Fitting a minibinder to a Streptomyces DUF3349 protein

The site on this DUF3349 domain-containing protein from Streptomyces poses a problem of mixed chemistry. Acidic, basic and amide side chains lie among small hydrophobic ones, so a binder must cover nonpolar surface while finding partners for the polar groups it buries. Every structure and binding outcome here comes from prediction, and nothing has been measured.

Target sequence: MVQQLRLVFPSGMDESDDDYLPLLVILDPLLSDEHLGVVVEAAFGIDRHLVRNQAAAALSVKAPAPEAVERLHTRMTACGWSIVDDE

Starting minibinder, 93 residues: SIEAEKAKIFREKVREIIERAVKEGKLKIEPEDVEVLVDIHEEAFIKYLEEGFSEKKFYKFIYEEVFKYNPKIDPEQLDEVIISAWSVAEELN

The two are predicted to dock like this:
Amino acid sequence: MVQQLRLVFPSGMDESDDDYLPLLVILDPLLSDEHLGVVVEAAFGIDRHLVRNQAAAALSVKAPAPEAVERLHTRMTACGWSIVDDE
Amino acid sequence: SIEAEKAKIFREKVREIIERAVKEGKLKIEPEDVEVLVDIHEEAFIKYLEEGFSEKKFYKFIYEEVFKYNPKIDPEQLDEVIISAWSVAEELN
Repeated sequence: MVQQLRLVFPSGMDESDDDYLPLLVILDPLLSDEHLGVVVEAAFGIDRHLVRNQAAAALSVKAPAPEAVERLHTRMTACGWSIVDDE
Repeated sequence: SIEAEKAKIFREKVREIIERAVKEGKLKIEPEDVEVLVDIHEEAFIKYLEEGFSEKKFYKFIYEEVFKYNPKIDPEQLDEVIISAWSVAEELN
């Protein structure tokens, strides 16, 4: 997953990026709360506690526009992002 | 109980965190808001201990309850307070 994230964001990402909160919304149903922080930290160097905090905010009080989430999801799929199972 | 003693300690430490953030101008709330925020954080801690809230659920609960109470409170100003509160909660567990 970390390698796939780096393919989508080859120049990296930080918490000020317009795609940051949309990314957390997309990843939330795919990863445990612990792994979400670890994976994003490993990919981009963002502190895992901040990642978990900002994911919580993105799902509640800082929700990004649905259109921004959809645009990012489409771009990730175009980069070969593939999550097969979501039971 | 041990959980009741932990909740008392958590509440005291979180009050100090919130009051410091207000004093430093990092959290802009009214004086009467302080006890409400402390109550919300304590409730989140109790749910962490009793229901097994994850770190993310702990944060989400606090954001949601604070905004139900007063939607004008800036969520950017809460980030450091809530993360610091989690650190206290984790230490007490």

The binder meets the target mainly through its third and fourth helices. Each mutant is built on and compared with the template, the leading design at that point. Substitutions always refer to the binder, and target residues are labelled as such.

The first mutant is K60M/Y63Q. K60 lies against target A56, L59 and S60, while Y63 hydrogen-bonds to target N53 and covers target A57 and V61. The pair is predicted to be severely damaging. No reliable complex emerges, perhaps because glutamine cannot replace the broad face of the ring, though either substitution could be responsible.

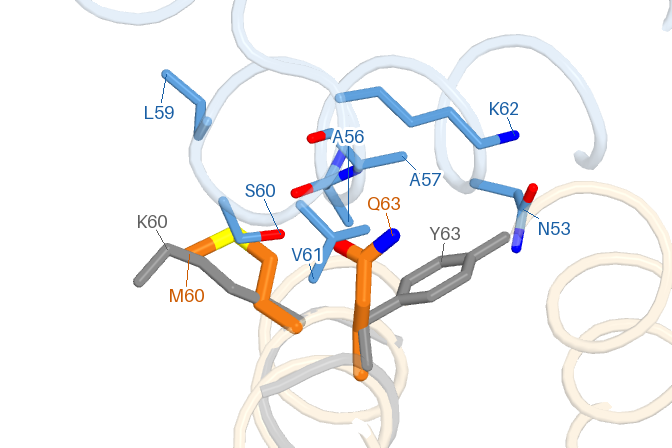
Y63Q and K60M laid onto the template's pose near target N53, A56 and V61, with old side chains gray, new ones orange and target residues blue. Each close-up shows one of several predicted models, with close polar atoms joined by dashes; the description keeps to bonds found in a majority of the models.

E55Y/K60W puts aromatic rings at position 60 and at position 55, where glutamate forms a salt bridge with target R52 and a hydrogen bond with target H49. It scores far below the template. Its placement is uncertain, and both the lost negative charge and the added bulk are plausible causes.

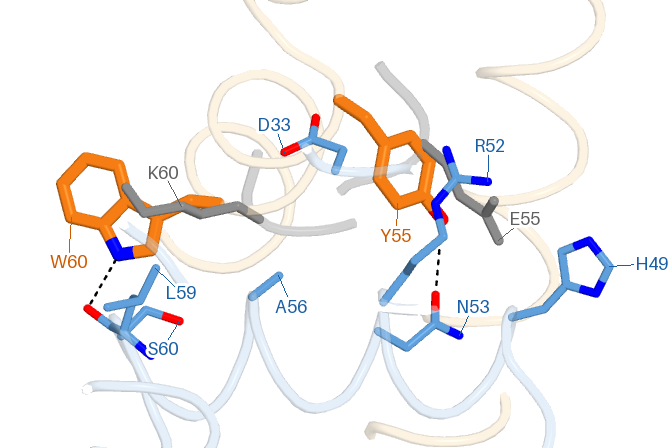
E55Y and K60W beside target H49, R52, A56 and L59.

Y63F/F67I removes the hydroxyl from the tyrosine facing target N53 and replaces the phenylalanine resting on target V61. The predicted damage is large. No dependable pose is found, which suggests that the hydroxyl, the F67 ring or both help seat helix 3.

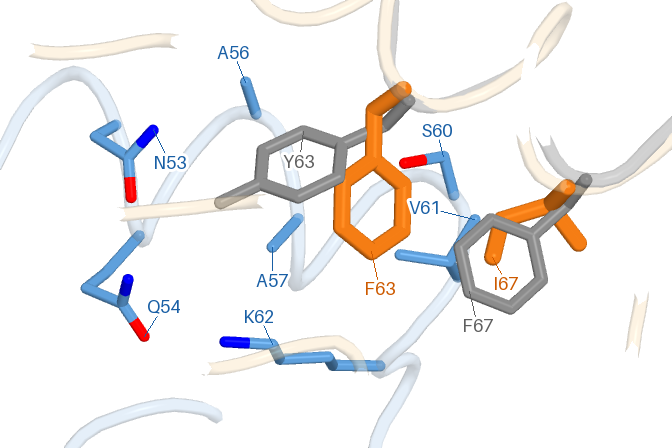
Y63F and F67I laid onto the template's pose near target N53 and V61.

F53L/Y63N pairs a loop residue that has no lasting target contact with another replacement of Y63. This mutant falls far below the template and has no trustworthy binding mode. Y63 is the likelier cause, since every mutant lacking it has lost its pose, but F53 might support the binder's own fold.

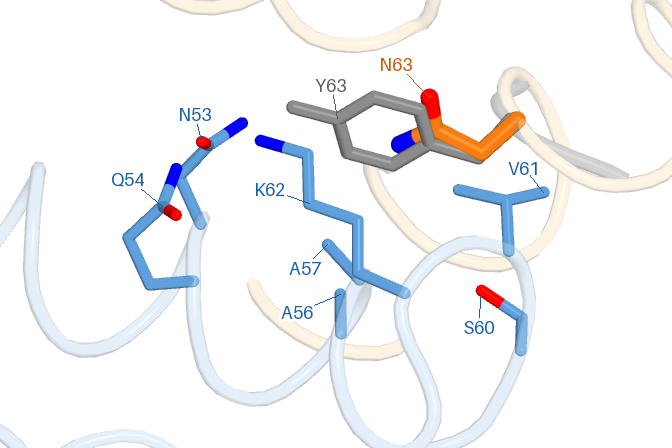
Y63N laid onto the template's pose near target N53, A57 and V61.

In K57M/K60N, one lysine only grazes target D33, and the other lies across target A56, L59 and S60. The combination is predicted to be very damaging. With no settled complex to inspect, the cause is unclear, although asparagine offers less nonpolar surface than lysine's long stem.

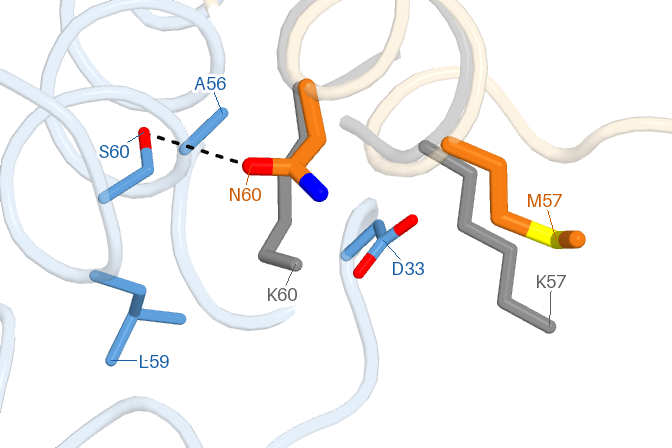
K60N and K57M near target D33, A56, L59 and S60.

K60V/F67N alters the same contact at position 60, along with the ring on target V61. The mutant scores far lower and cannot be placed reliably. Valine's branching suits a helix poorly, and asparagine is a polar partner for the target's valine, so either may contribute.

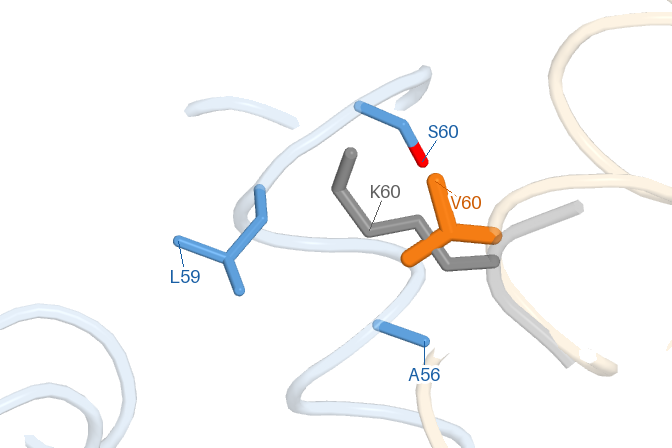
K60V beside target A56, L59 and S60.

K56Q/E76K changes two charged residues: K56 forms salt bridges with target D28 and D33, and E76 forms one with target K62. The pair is predicted to be tolerated, scoring about level with the template, which is retained. Q56 hydrogen-bonds to target D28 and still lies against target D33 and A56, while K76 hardly reaches target K62. Y63 also gains contact with target A56. These salt bridges appear replaceable, perhaps because water already screens them.

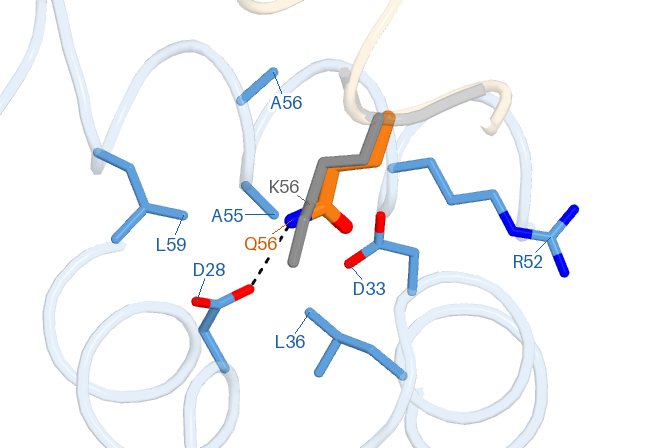
K56Q near target D28, D33 and A56.

P75Y/D79Q turns to helix 4. P75 touches target V61 and K62, and D79 makes a hydrogen bond to target Q54 and a salt bridge with target K62. The mutant scores far above the template and replaces it. Y75 keeps the proline's partners, whereas Q79 switches to lying against target L50 and hydrogen-bonding to target N53. Y63 again reaches target A56. The larger ring may cover the target's loop better, and the longer, neutral amide may be easier to bury than aspartate, but their effects cannot be separated.

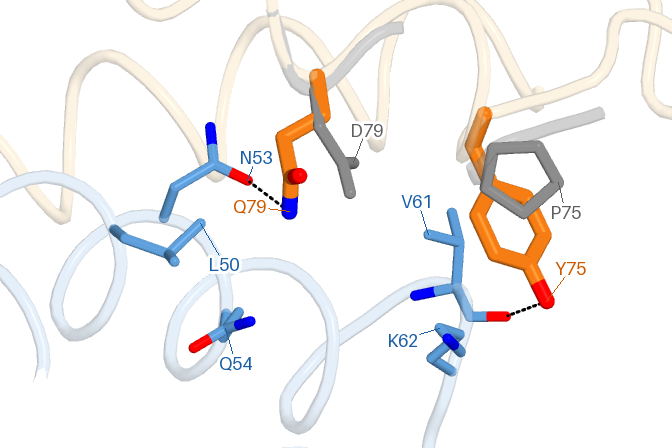
D79Q and P75Y among target L50, N53, Q54, V61 and K62.

Y59R/E64D replaces a ring lying on target R52 and N53 and shortens a glutamate touching target S60. It is predicted to be strongly damaging. R59 hydrogen-bonds to target N53 and D64 to target S60, but the new positive charge sits close to target R52. Nearby, S54 loses its hold on target D33, and E55 loses its hydrogen bond to target H49 while approaching the like-charged target D33. Repulsion between the arginines may be shifting this end of the interface.

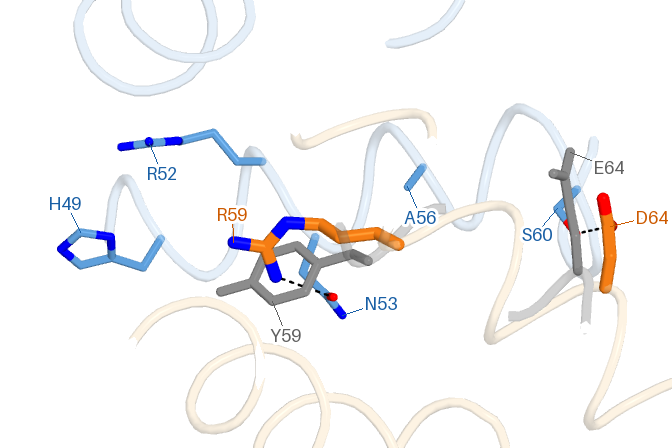
Y59R and E64D near target R52, N53 and S60.

D39N/P71I changes residues in helix 2 and a loop, neither in regular contact with the target. The pair is predicted to be advantageous and joins the template. Both new side chains also stay off the target, and the only added contact is Q79 settling against target N53. The contacts do little to explain the gain.

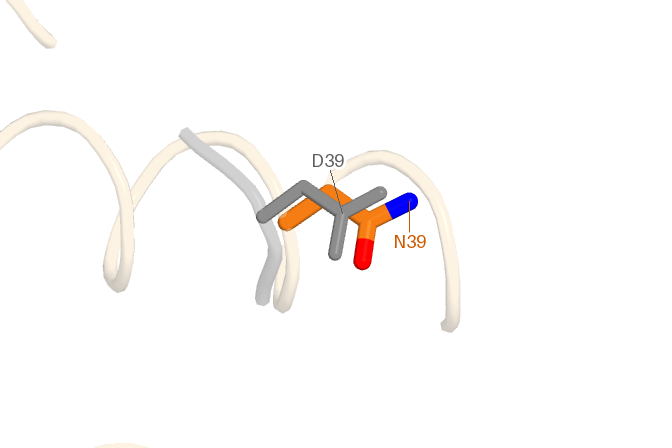
D39N, with no target residue close enough to be drawn.

K56R/I83T exchanges the lysine bridging target D28 and D33, and the isoleucine resting on target L50 and N53. This mutant scores below the template. R56 keeps the salt bridges and adds hydrogen bonds to the backbone of target D28, L31 and S32, while T83 hydrogen-bonds to target N53 but leaves target L50. The bonds from S54 to target D33 and from Q79 to target N53 disappear, as does F67's contact with target V61. The new polar contacts apparently fail to repay the lost packing and displaced bonds.

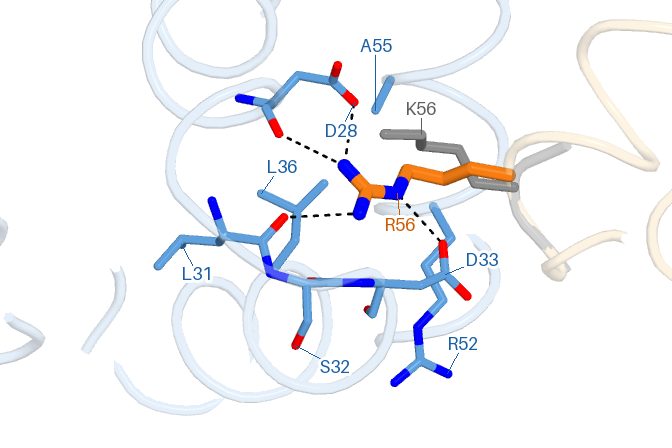
K56R near target D28, L31, S32 and D33.

E3V/I82Q combines a helix 1 position away from the interface with an isoleucine that now touches target N53. It scores above the template, and both substitutions are carried forward. V3 makes no lasting target contact, Q82 hydrogen-bonds to target N53, and K56 gains contact with target L59. Pairing one amide with another is a plausible source of the gain, though an indirect effect of V3 remains possible.

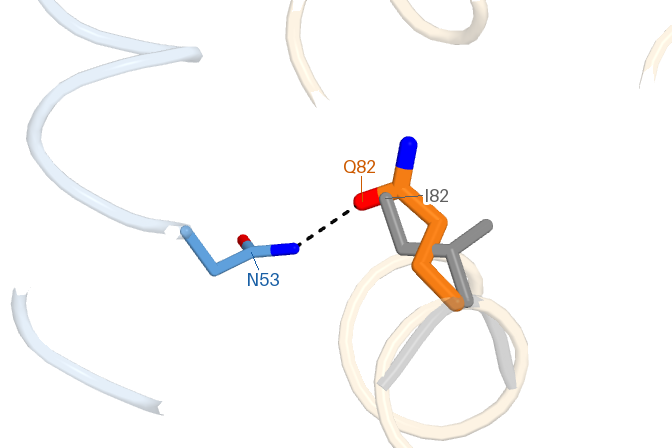
I82Q beside target N53.

S54K/E76Y replaces the serine hydrogen-bonded to target D33 and the glutamate paired with target K62. The prediction is that this is damaging. Both new side chains only skim those partners. Since the E76 salt bridge was given up earlier without net cost, the serine is the stronger suspect: an opposite charge need not replace a short, well-placed hydroxyl.

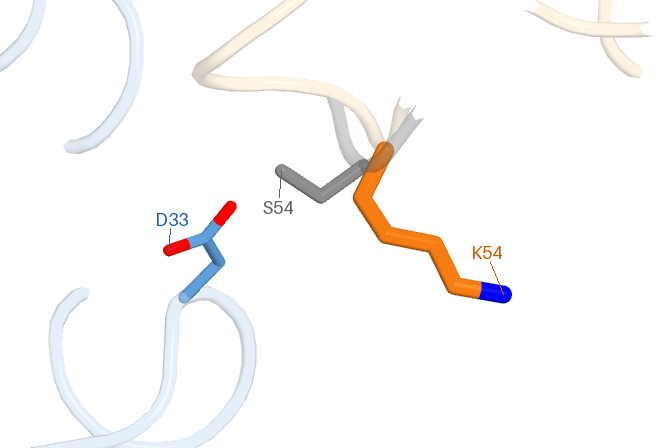
S54K beside target D33.

E55L/Y59I changes both the glutamate engaging target H49 and R52 and the tyrosine lying on target R52 and N53. It scores far below the template. No credible pose remains, as with the earlier replacement of E55, consistent with the target's arginine favoring an acidic partner. The Y59 substitution may share the blame.

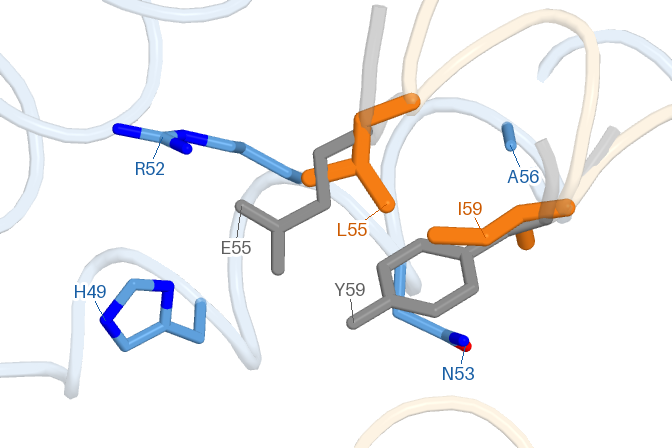
Y59I and E55L near target H49, R52 and N53.

K57Y/Q82N alters the lysine at the fringe of target D33 and shortens the amide bonded to target N53. The mutant is predicted to be damaging. Y57 now rests on target D33, but N82 scarcely reaches target N53. Q79 also loses its bond to that residue, and E64 leaves target S60. Asparagine is probably too short here, although Y57 could also disturb the fit.

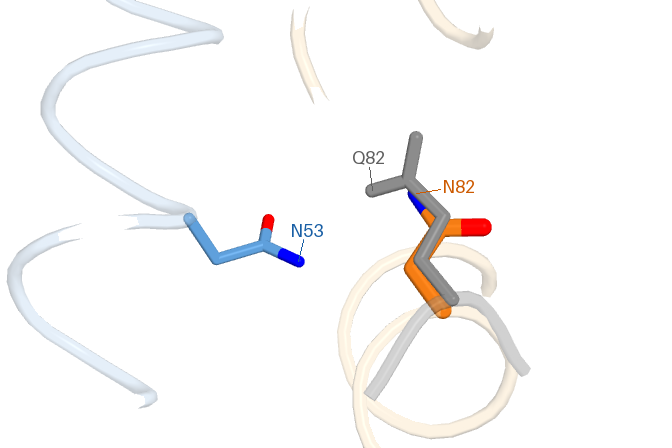
Q82N beside target N53.

Y59N/K60L replaces the ring on target R52 and N53 and the lysine on target A56 and L59. It is predicted to be tolerated, with no clear change, so the template stays. N59 hydrogen-bonds to target N53 and L60 keeps contact with target A56, while K56, E64 and F67 lose their contacts with target L59, S60 and V61, respectively. The new bond may offset the lost packing. Neither Y59 nor K60 appears indispensable, so the earlier losses involving K60 may reflect the particular replacements or their accompanying substitutions.

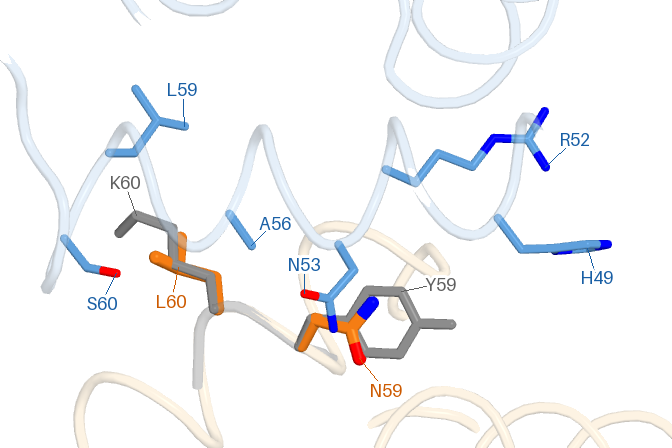
Y59N and K60L near target R52, N53, A56 and L59.

The best design overall is E3V/D39N/P71I/P75Y/D79Q/I82Q. It scores far above the starting binder, and its interface is predicted with confidence.

Final sequence: SIVAEKAKIFREKVREIIERAVKEGKLKIEPEDVEVLVNIHEEAFIKYLEEGFSEKKFYKFIYEEVFKYNIKIDYEQLQEVQISAWSVAEELN

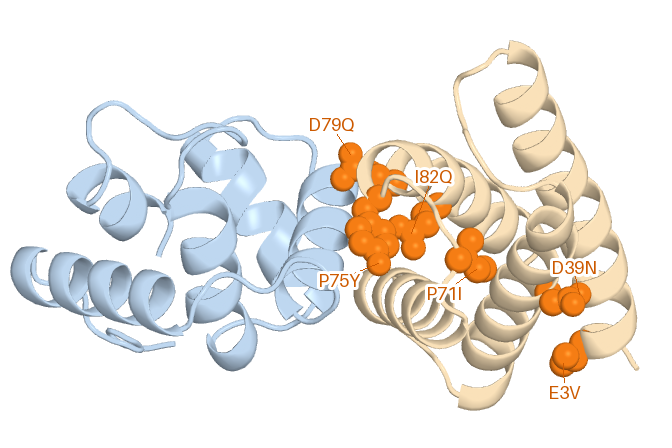
The final complex, with the target pale blue, the binder pale orange and side chains that differ from the start as orange spheres.

The predictions favor a binder that surrounds target N53 with neutral hydrogen-bonding groups of sufficient reach: tyrosine at 63 and glutamine at 79 and 82. They favor nonpolar cover alongside, with I83 on target L50 and the rings of F67 and Y75 on target V61. At the charged end, they favor glutamate at 55 for target H49 and R52, and serine at 54 for target D33. Positions 56, 59, 60 and 76 accept some alternatives. Because substitutions came in pairs, each of these preferences is an inference.

The predictions argue against replacing Y63 or E55, placing a positive charge beside target R52, shortening the amide at 82, or trading hydrophobic cover for extra hydrogen bonds that displace existing ones.